Substitutions in a minibinder directed at a C2 domain-containing protein

The target is a C2 domain-containing protein from Mesangiospermae.

Target sequence: MGDTLTENSGGRQSSSLMDSLLGLLRIRVKRGINLAVRDVRSSDPYLVVRMGKQKLKTRVVKKDVNPEWNEDLTLSVTDSNLPIMLTVYDHDTFSMDDKMGDAEFNIKSYIEALKMNLDSDLPSGTIITRVQPSRQNCLAEESCIMWNEGKVIQDLCLRLRNVECGEVEVQLQWIDLPGCKGL

Starting binder sequence: DLLAKLKRMKIELEKMAKNGDPEVKDLLEAVEDLIKDVERGNDFIETYYEIYRMIKKEIKKRQ

Modelled complex:
């Protein structure tokens, strides 16, 4: 019974994905704040998240420049060094959707906090680290990574680029999957 | 077809989660998130099938 693998790992590397999967990153897209107007008096915003080849989007919120999406979009993370790209669009039934700005962030500090393997007995609200706004990131304010109800979470408020106004608030959570590579 | 598979898997995981196993809770969270992403029409279908198959194996180990 040799260890002969005679076929065809000829698939799109999909069979090896679980061997490289670190976990799932849940991004709660909370809301947009003072988003740009793209249709006469308002906009119909939705948000697209990209990481590598993955592309996920929220629902459209009609006629609201302060949309409260409160939706979870969940990425499969195989390379934690890839940035997460956000783009806000104005949905238009009769024409191409206009961009309402973009932002990006990395998860390096968040992953480092996850790897600390903190004791589950810590009080909720214990701050693990603080990420400061800088010229090199899109943070509109200090972003805290904290222990909350048994999970490491990070809150981010991101100032949108390439647009006259607008911010987006998101929260990160992590889902460990038994059976994958893990962190 | 994937959505129906995930919804059936969710029901099974909900029953198993009554035992308090934290790994089953993690699997359930993953399935719930995949369902939402598929329902939105988010396009990463092959990866979702791979995760589905992995979770199916993990369920079998615990039965």
């Amino acid at each position: 019974m040799g260890d002969t693998l005679t076929e065809n790992s000829g698939g799109r590397q999909s069979s090896s994905l679980m061997d490289s999967l670190l976990g799932l990153l849940r991004i709660r897209v909370k809301r947009g704040i003072n988003l740009a107007v793209r249709d006469v008096r308002s906009s119909d915003p939705y948000l697209v998240v990209r990481m590598g080849k993955q592309k996920l989007k929220t629902r459209v919120v009609k006629k609201d420049v302060n949309p409260e999406w409160n939706e979870d979009l969940t990425l499969s993370v195989t390379d934690s060094n890839l940035p997460i790209m956000l783009t806000v669009y104005d949905h238009d039934t009769f024409s191409m959707d206009d961009k309402m700005g973009d932002a990006e962030f990395n998860i390096k500090s968040y992953i480092e906090a996850l790897k600390m393997n903190l004791d589950s007995d810590l009080p909720s609200g214990t701050i693990i680290t603080r990420v400061q706004p800088s010229r090199q990131n899109c943070l509109a304010e200090e972003s805290c990574i904290m222990w909350n109800e048994g999970k490491v979470i990070q809150d981010l408020c991101l100032r949108l680029r390439n647009v006259e106004c607008g911010e987006v608030e998101v929260q990160l959570q992590w889902i460990d999957l038994p059976g994958c590579k893990g962190l | 077809d994937l959505l129906a598979k995930l919804k059936r898997m969710k029901i099974e995981l909900e029953k198993m989660a009554k035992n308090g196993d934290p790994e089953v809770k993690d699997l359930l969270e993953a399935v719930e998130d995949l369902i939402k992403d598929v329902e939105r029409g988010n396009d990463f279908i092959e990866t979702y099938y791979e995760i589905y198959r992995m979770i199916k194996k993990e369920i079998k180990k615990r039965q």

All structures and binding effects described here are predicted by computation, and none is measured.

(1) For the E23K variant, predicted affinity relative to the template, initially the starting design, falls. Lysine in the binder's second helix rests against the target's Pro178 just as glutamate does, so local contacts do not explain the decline. Elsewhere, binder Lys36 loses its salt bridge to target Asp72.

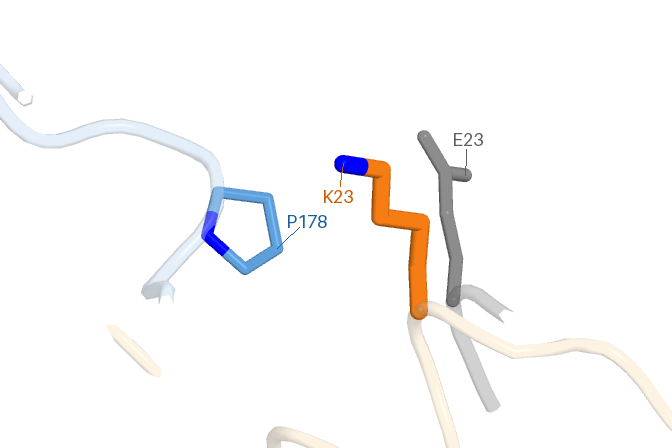
E23K beside target Pro178, with the old side chain gray, the new one orange and target residues blue. Throughout, dashed lines are the polar contacts of just the one model drawn; some don't hold up in repeat predictions, and the text doesn't count them.

(2) The next candidate carries T47I, and modelled binding worsens. Threonine in the third helix only grazes the target's Leu17 and Ser76, whereas isoleucine packs against Ser76, a small polar residue that may offer little reward to a hydrophobic group. The Lys36 salt bridge again disappears.

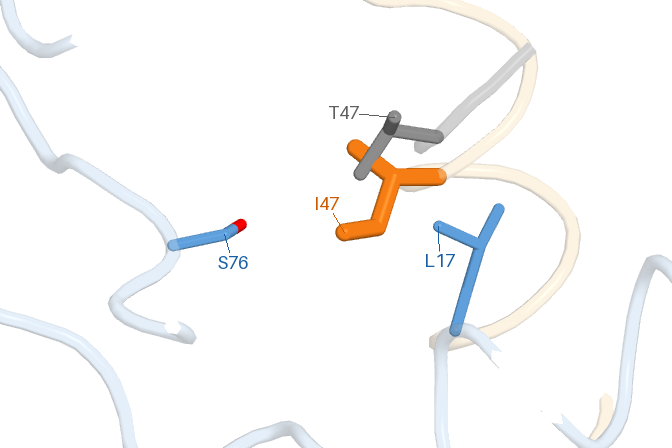
T47I with target Leu17 and Ser76.

(3) The predicted effect of R40Q with N42M is strongly negative. In the template, binder Arg40 forms a salt bridge with target Glu71, packs against Leu73 and hydrogen-bonds to the Asp72 backbone. Binder Asn42, in the following loop, touches target Leu56 and hydrogen-bonds to the Lys57 backbone. The candidate has no reliable bound arrangement, and either substitution could be responsible.

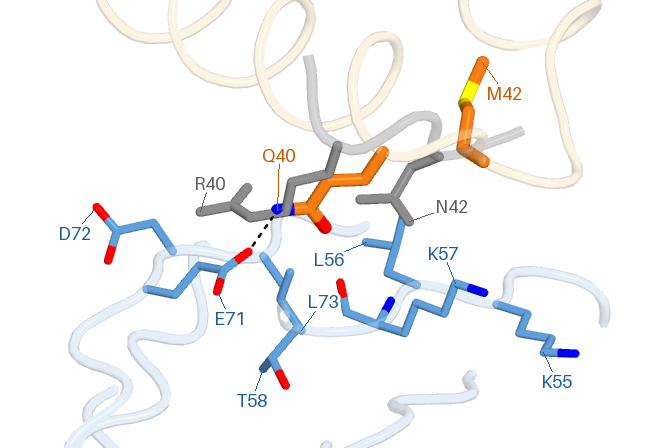
R40Q and N42M near target Lys55 to Thr58 and Glu71 to Leu73.

(4) If the binder is given D33I and Y52E, it is predicted to bind much worse, and it cannot be placed confidently. Binder Asp33 pairs with target Arg26 and hydrogen-bonds to Thr74, neither of which an isoleucine side chain can do. Binder Tyr52 has no stable target contact, although replacing it could disturb the binder's own fold.

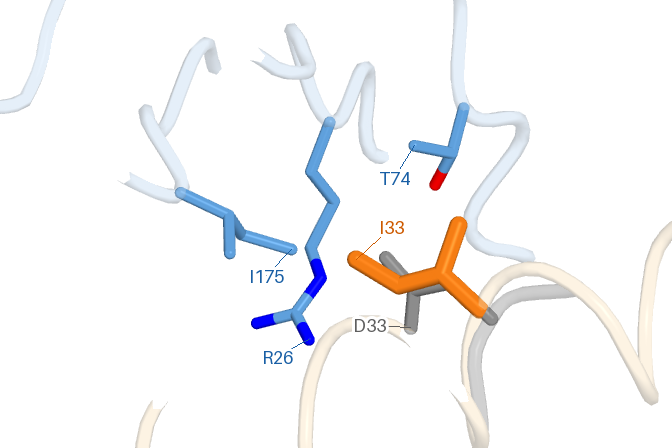
D33I laid onto the template's pose, with target Arg26, Thr74 and Ile175.

(5) For the variant combining Y48D, E50V and E58I, computed affinity drops sharply. In the template's third helix, Tyr48 brushes target Leu56, Glu50 hydrogen-bonds to target Ser14 and packs against Leu17, and Glu58 lies against target Pro178. Valine cannot keep that hydrogen bond, but the candidate's placement is too uncertain to identify a cause.

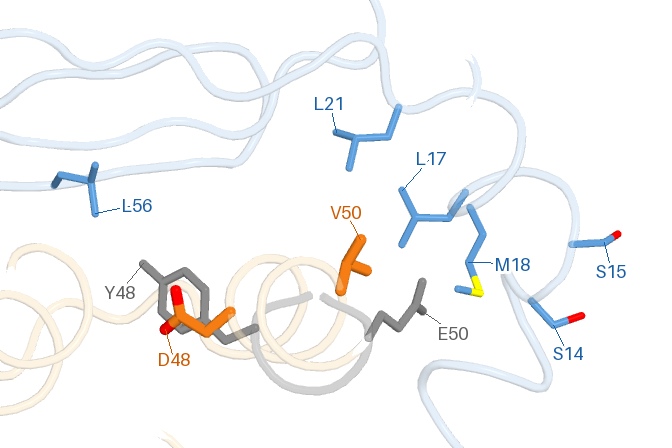
E50V and Y48D with target residues including Ser14, Leu17 and Leu56.

(6) With I51L, modelled binding improves. Isoleucine in the third helix barely reaches the target's Met18, Leu24 and Ser76, while leucine packs against Leu17 and Leu24. Branching farther from the backbone probably fits this hydrophobic patch better. Binder Glu29 also gains a salt bridge to target Arg26, and binder Met54 and Glu58 reach target Leu21 and Gly179, respectively. The Lys36 salt bridge is lost here too, so its loss need not be decisive. This candidate becomes the template.

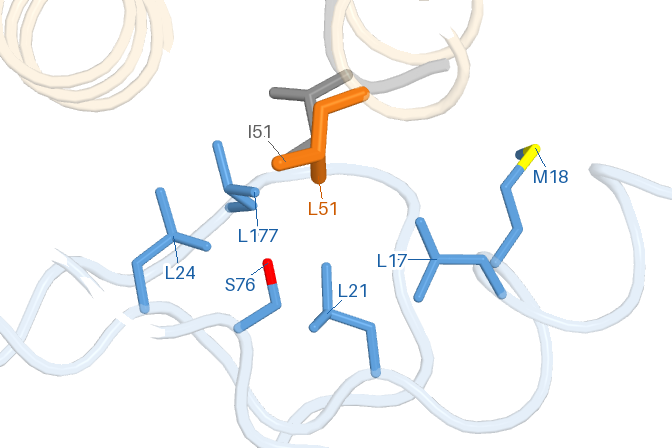
I51L among target residues including Leu17, Met18, Leu24 and Ser76.

(7) The effect of A30V on predicted binding is severely negative. Binder Ala30, in the second helix, packs against target Leu177, and with valine no dependable complex emerges. The site probably lacks room for a larger, branched side chain.

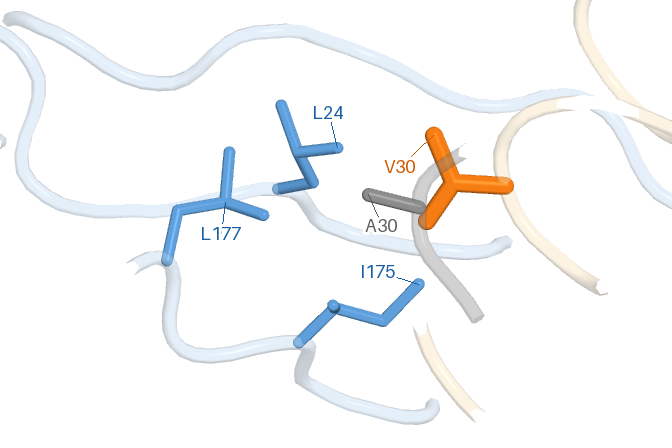
A30V with target Leu24, Ile175 and Leu177.

(8) Given R40K, E58D and R62I, the binder is expected to bind far worse, with no convincing bound position. Lysine keeps the charge of binder Arg40 but has fewer hydrogen-bonding options toward target Glu71 and Asp72. Aspartate shortens binder Glu58, which packs against target Pro178 and Gly179, while binder Arg62 only skims Pro178. Their separate effects are unknown.

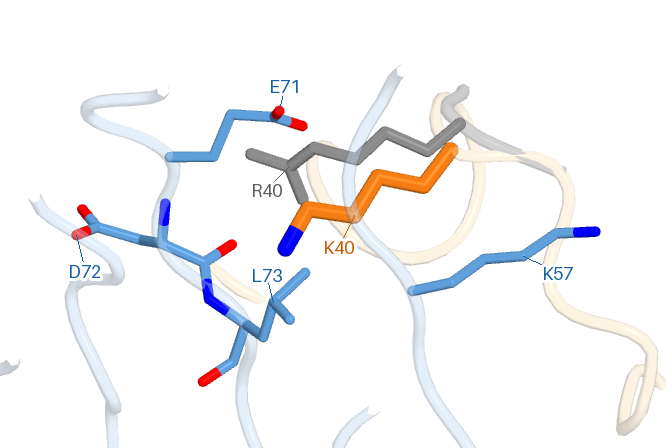
R40K laid onto the template's pose, with target Lys57, Glu71, Asp72 and Leu73.

(9) For the R40F and D43W variant, predicted affinity falls steeply. Rigid aromatic rings replace binder Arg40, which lies along target Glu71 to Leu73, and the binder's loop residue Asp43, which scarcely meets target Lys55. Either ring might be hard to accommodate, but no trustworthy pose is available to show this.

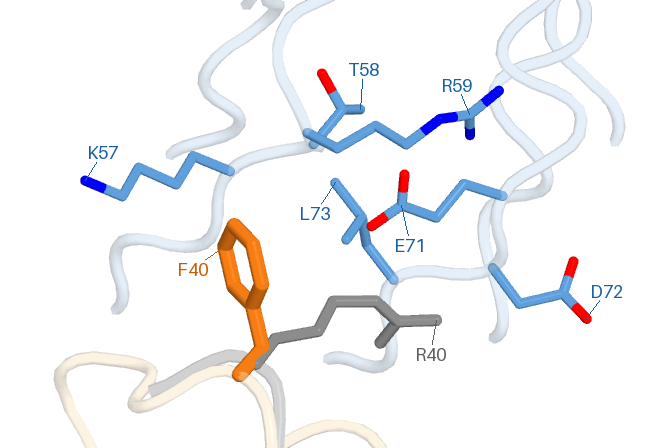
R40F beside target Lys57 to Arg59 and Glu71 to Leu73.

(10) When A30G, R40M and M54H come together, computed binding improves. Binder Gly30 gives up alanine's contact with target Leu177 and only brushes Leu24 and Ile175. Binder Met40 trades arginine's polar bonds for packing against target Thr58, Arg59 and Glu71, so a positive charge is not essential there. In the third helix, His54 retains methionine's contacts with target Met18 and Leu177, leaves Leu21, reaches Gly179 and hydrogen-bonds to the Pro178 backbone. That bond, unavailable to methionine, may help, although no substitution can be credited alone. The Lys36 salt bridge returns, while binder Leu51 loses target Leu24. All three substitutions enter the template.

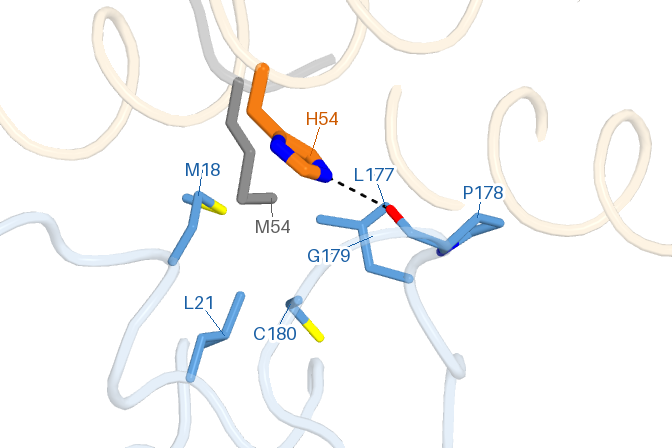
M54H with target Met18, Leu21 and Leu177 to Cys180.

(11) The predicted effect of D37Q with E50Q is positive. Binder Asp37, in the second helix, hydrogen-bonds to the target's Thr74 backbone; the longer glutamine bonds to the Asp72 backbone instead and packs against Leu73 and Thr74. Binder Gln50 keeps the packing and backbone hydrogen bond that Glu50 now makes with target Leu17. The added packing and the removal of a negative charge near target Asp72 may both help, but the substitutions are not tested separately. Both are carried forward.

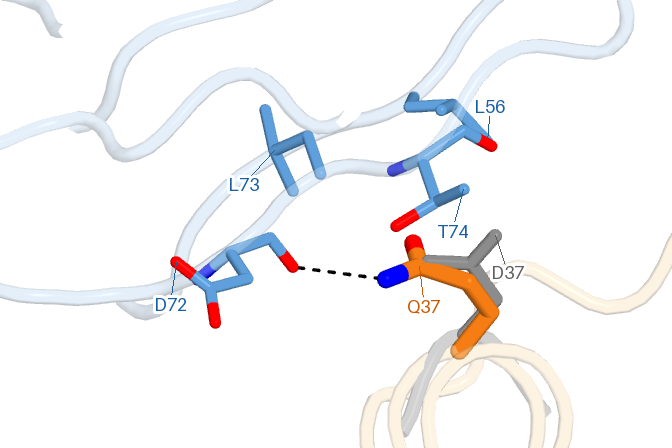
D37Q with target Leu56, Asp72, Leu73 and Thr74.

(12) If the template receives E29R, F44Y and R62M, it is predicted to bind worse. Binder Glu29, in the second helix, forms salt bridges with target Arg26 and Lys151. Arginine keeps its packing against target Ile175 but loses both bridges and brings a like charge near Lys151, a plausible cause of the decline. Binder Tyr44 touches target Gln54 as phenylalanine does, and binder Met62 makes no lasting contact.

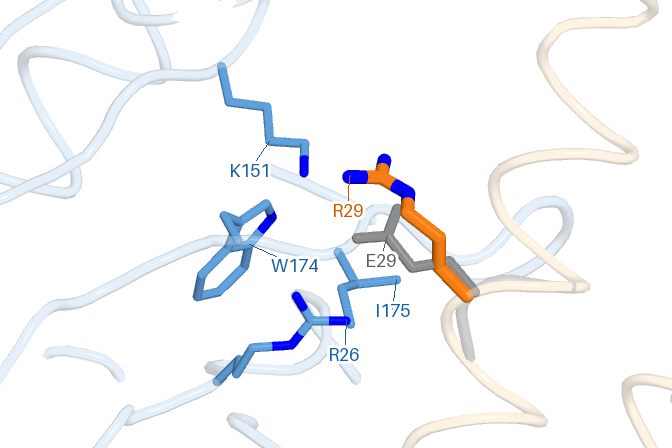
E29R with target Arg26, Lys151, Trp174 and Ile175.

(13) For the D33N and N42H variant, modelled affinity is far below the template's. Binder Asn33 preserves the hydrogen bond to target Thr74 and the contact with Ile175 but loses the salt bridge to Arg26, as does binder Glu29. Binder His42 reproduces asparagine's contacts with target Leu56 and Lys57. This points to lost charge pairing at Arg26, without isolating it.

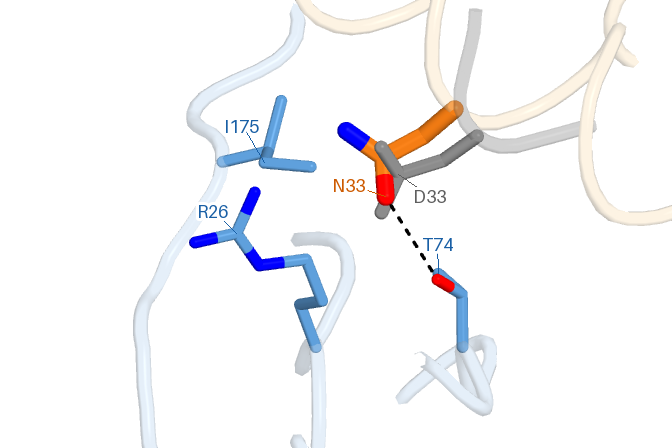
D33N with target Arg26, Thr74 and Ile175.

(14) With D33W, I55Y and E58I, predicted binding worsens greatly, and the binder's placement becomes uncertain. Tryptophan again removes the acid facing target Arg26 and adds considerable bulk. Tyrosine enlarges binder Ile55, which packs against target Leu177, and isoleucine replaces binder Glu58 beside target Pro178. Any of these could contribute.

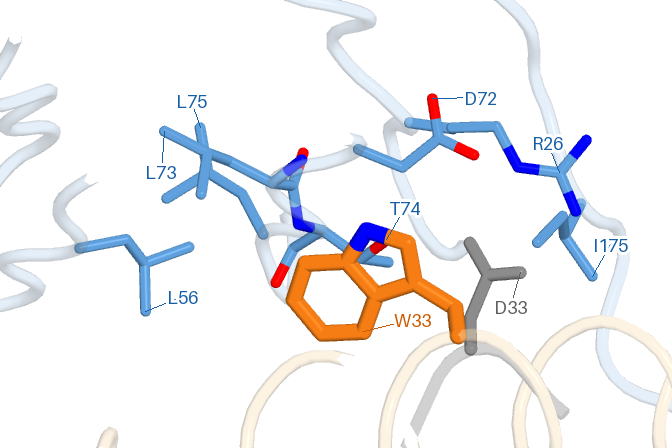
D33W laid onto the template's pose, with target residues including Arg26, Thr74 and Ile175.

(15) The computed effect of M40A, R53Q and E58R is negative. Binder Met40 by now packs against target Glu71 and Leu73, whereas alanine hardly reaches Glu71. Binder position 53 has no steady target contact with either side chain, and binder Arg58 rests on target Pro178 as glutamate does. Lost packing at position 40 is the most evident explanation, though an unproven one.

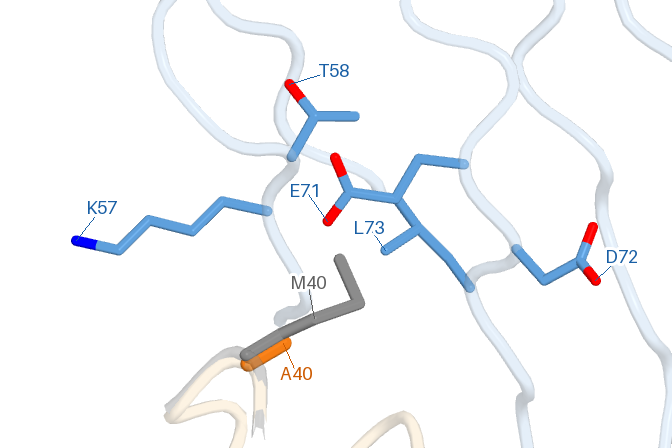
M40A with target Lys57, Thr58 and Glu71 to Leu73.

The best design is candidate 11, which carries A30G, D37Q, R40M, E50Q, I51L and M54H. Its interface is modelled with confidence, and it is predicted to bind far better than the starting design.

Final binder sequence: DLLAKLKRMKIELEKMAKNGDPEVKDLLEGVEDLIKQVEMGNDFIETYYQLYRHIKKEIKKRQ

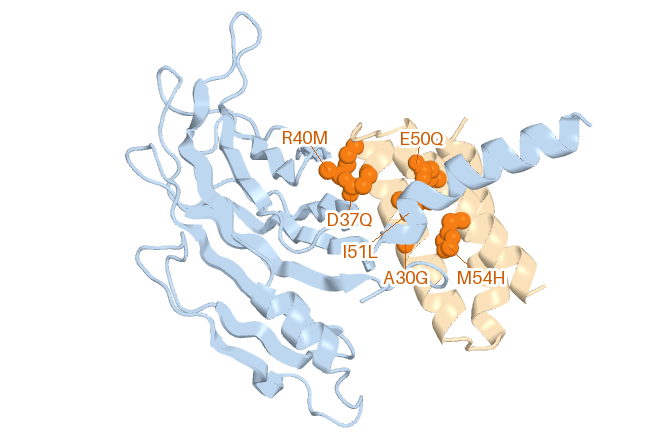
The final complex, with the target pale blue, the binder pale orange and side chains that differ from the start as orange spheres.

Along the binder's second helix, the predictions favor acids at positions 29 and 33, facing target Arg26 and, for position 29, Lys151. They also favor alanine or glycine at 30, glutamine at 37 against the target strand from Asp72 to Thr74, and a long, flexible methionine at 40 beside target Glu71 and Leu73. In the binder's loop, Asn42 and Phe44 maintain contact with the target's Gln54, Leu56 and Lys57.

In the third helix, the favored residues are glutamine at 50, bonded to the target's Leu17 backbone, and leucine at 51, finally seated against target Leu17 and Met18. Histidine at 54 and isoleucine at 55 engage the target loop around Leu177 and Pro178, as do binder Glu23, Leu27 and Glu58.

Single substitutions argue against lysine at binder position 23, valine at 30 and isoleucine at 47. Combined substitutions suggest, less firmly, avoiding a positive charge at 29, loss of the acid at 33 and truncation at 40.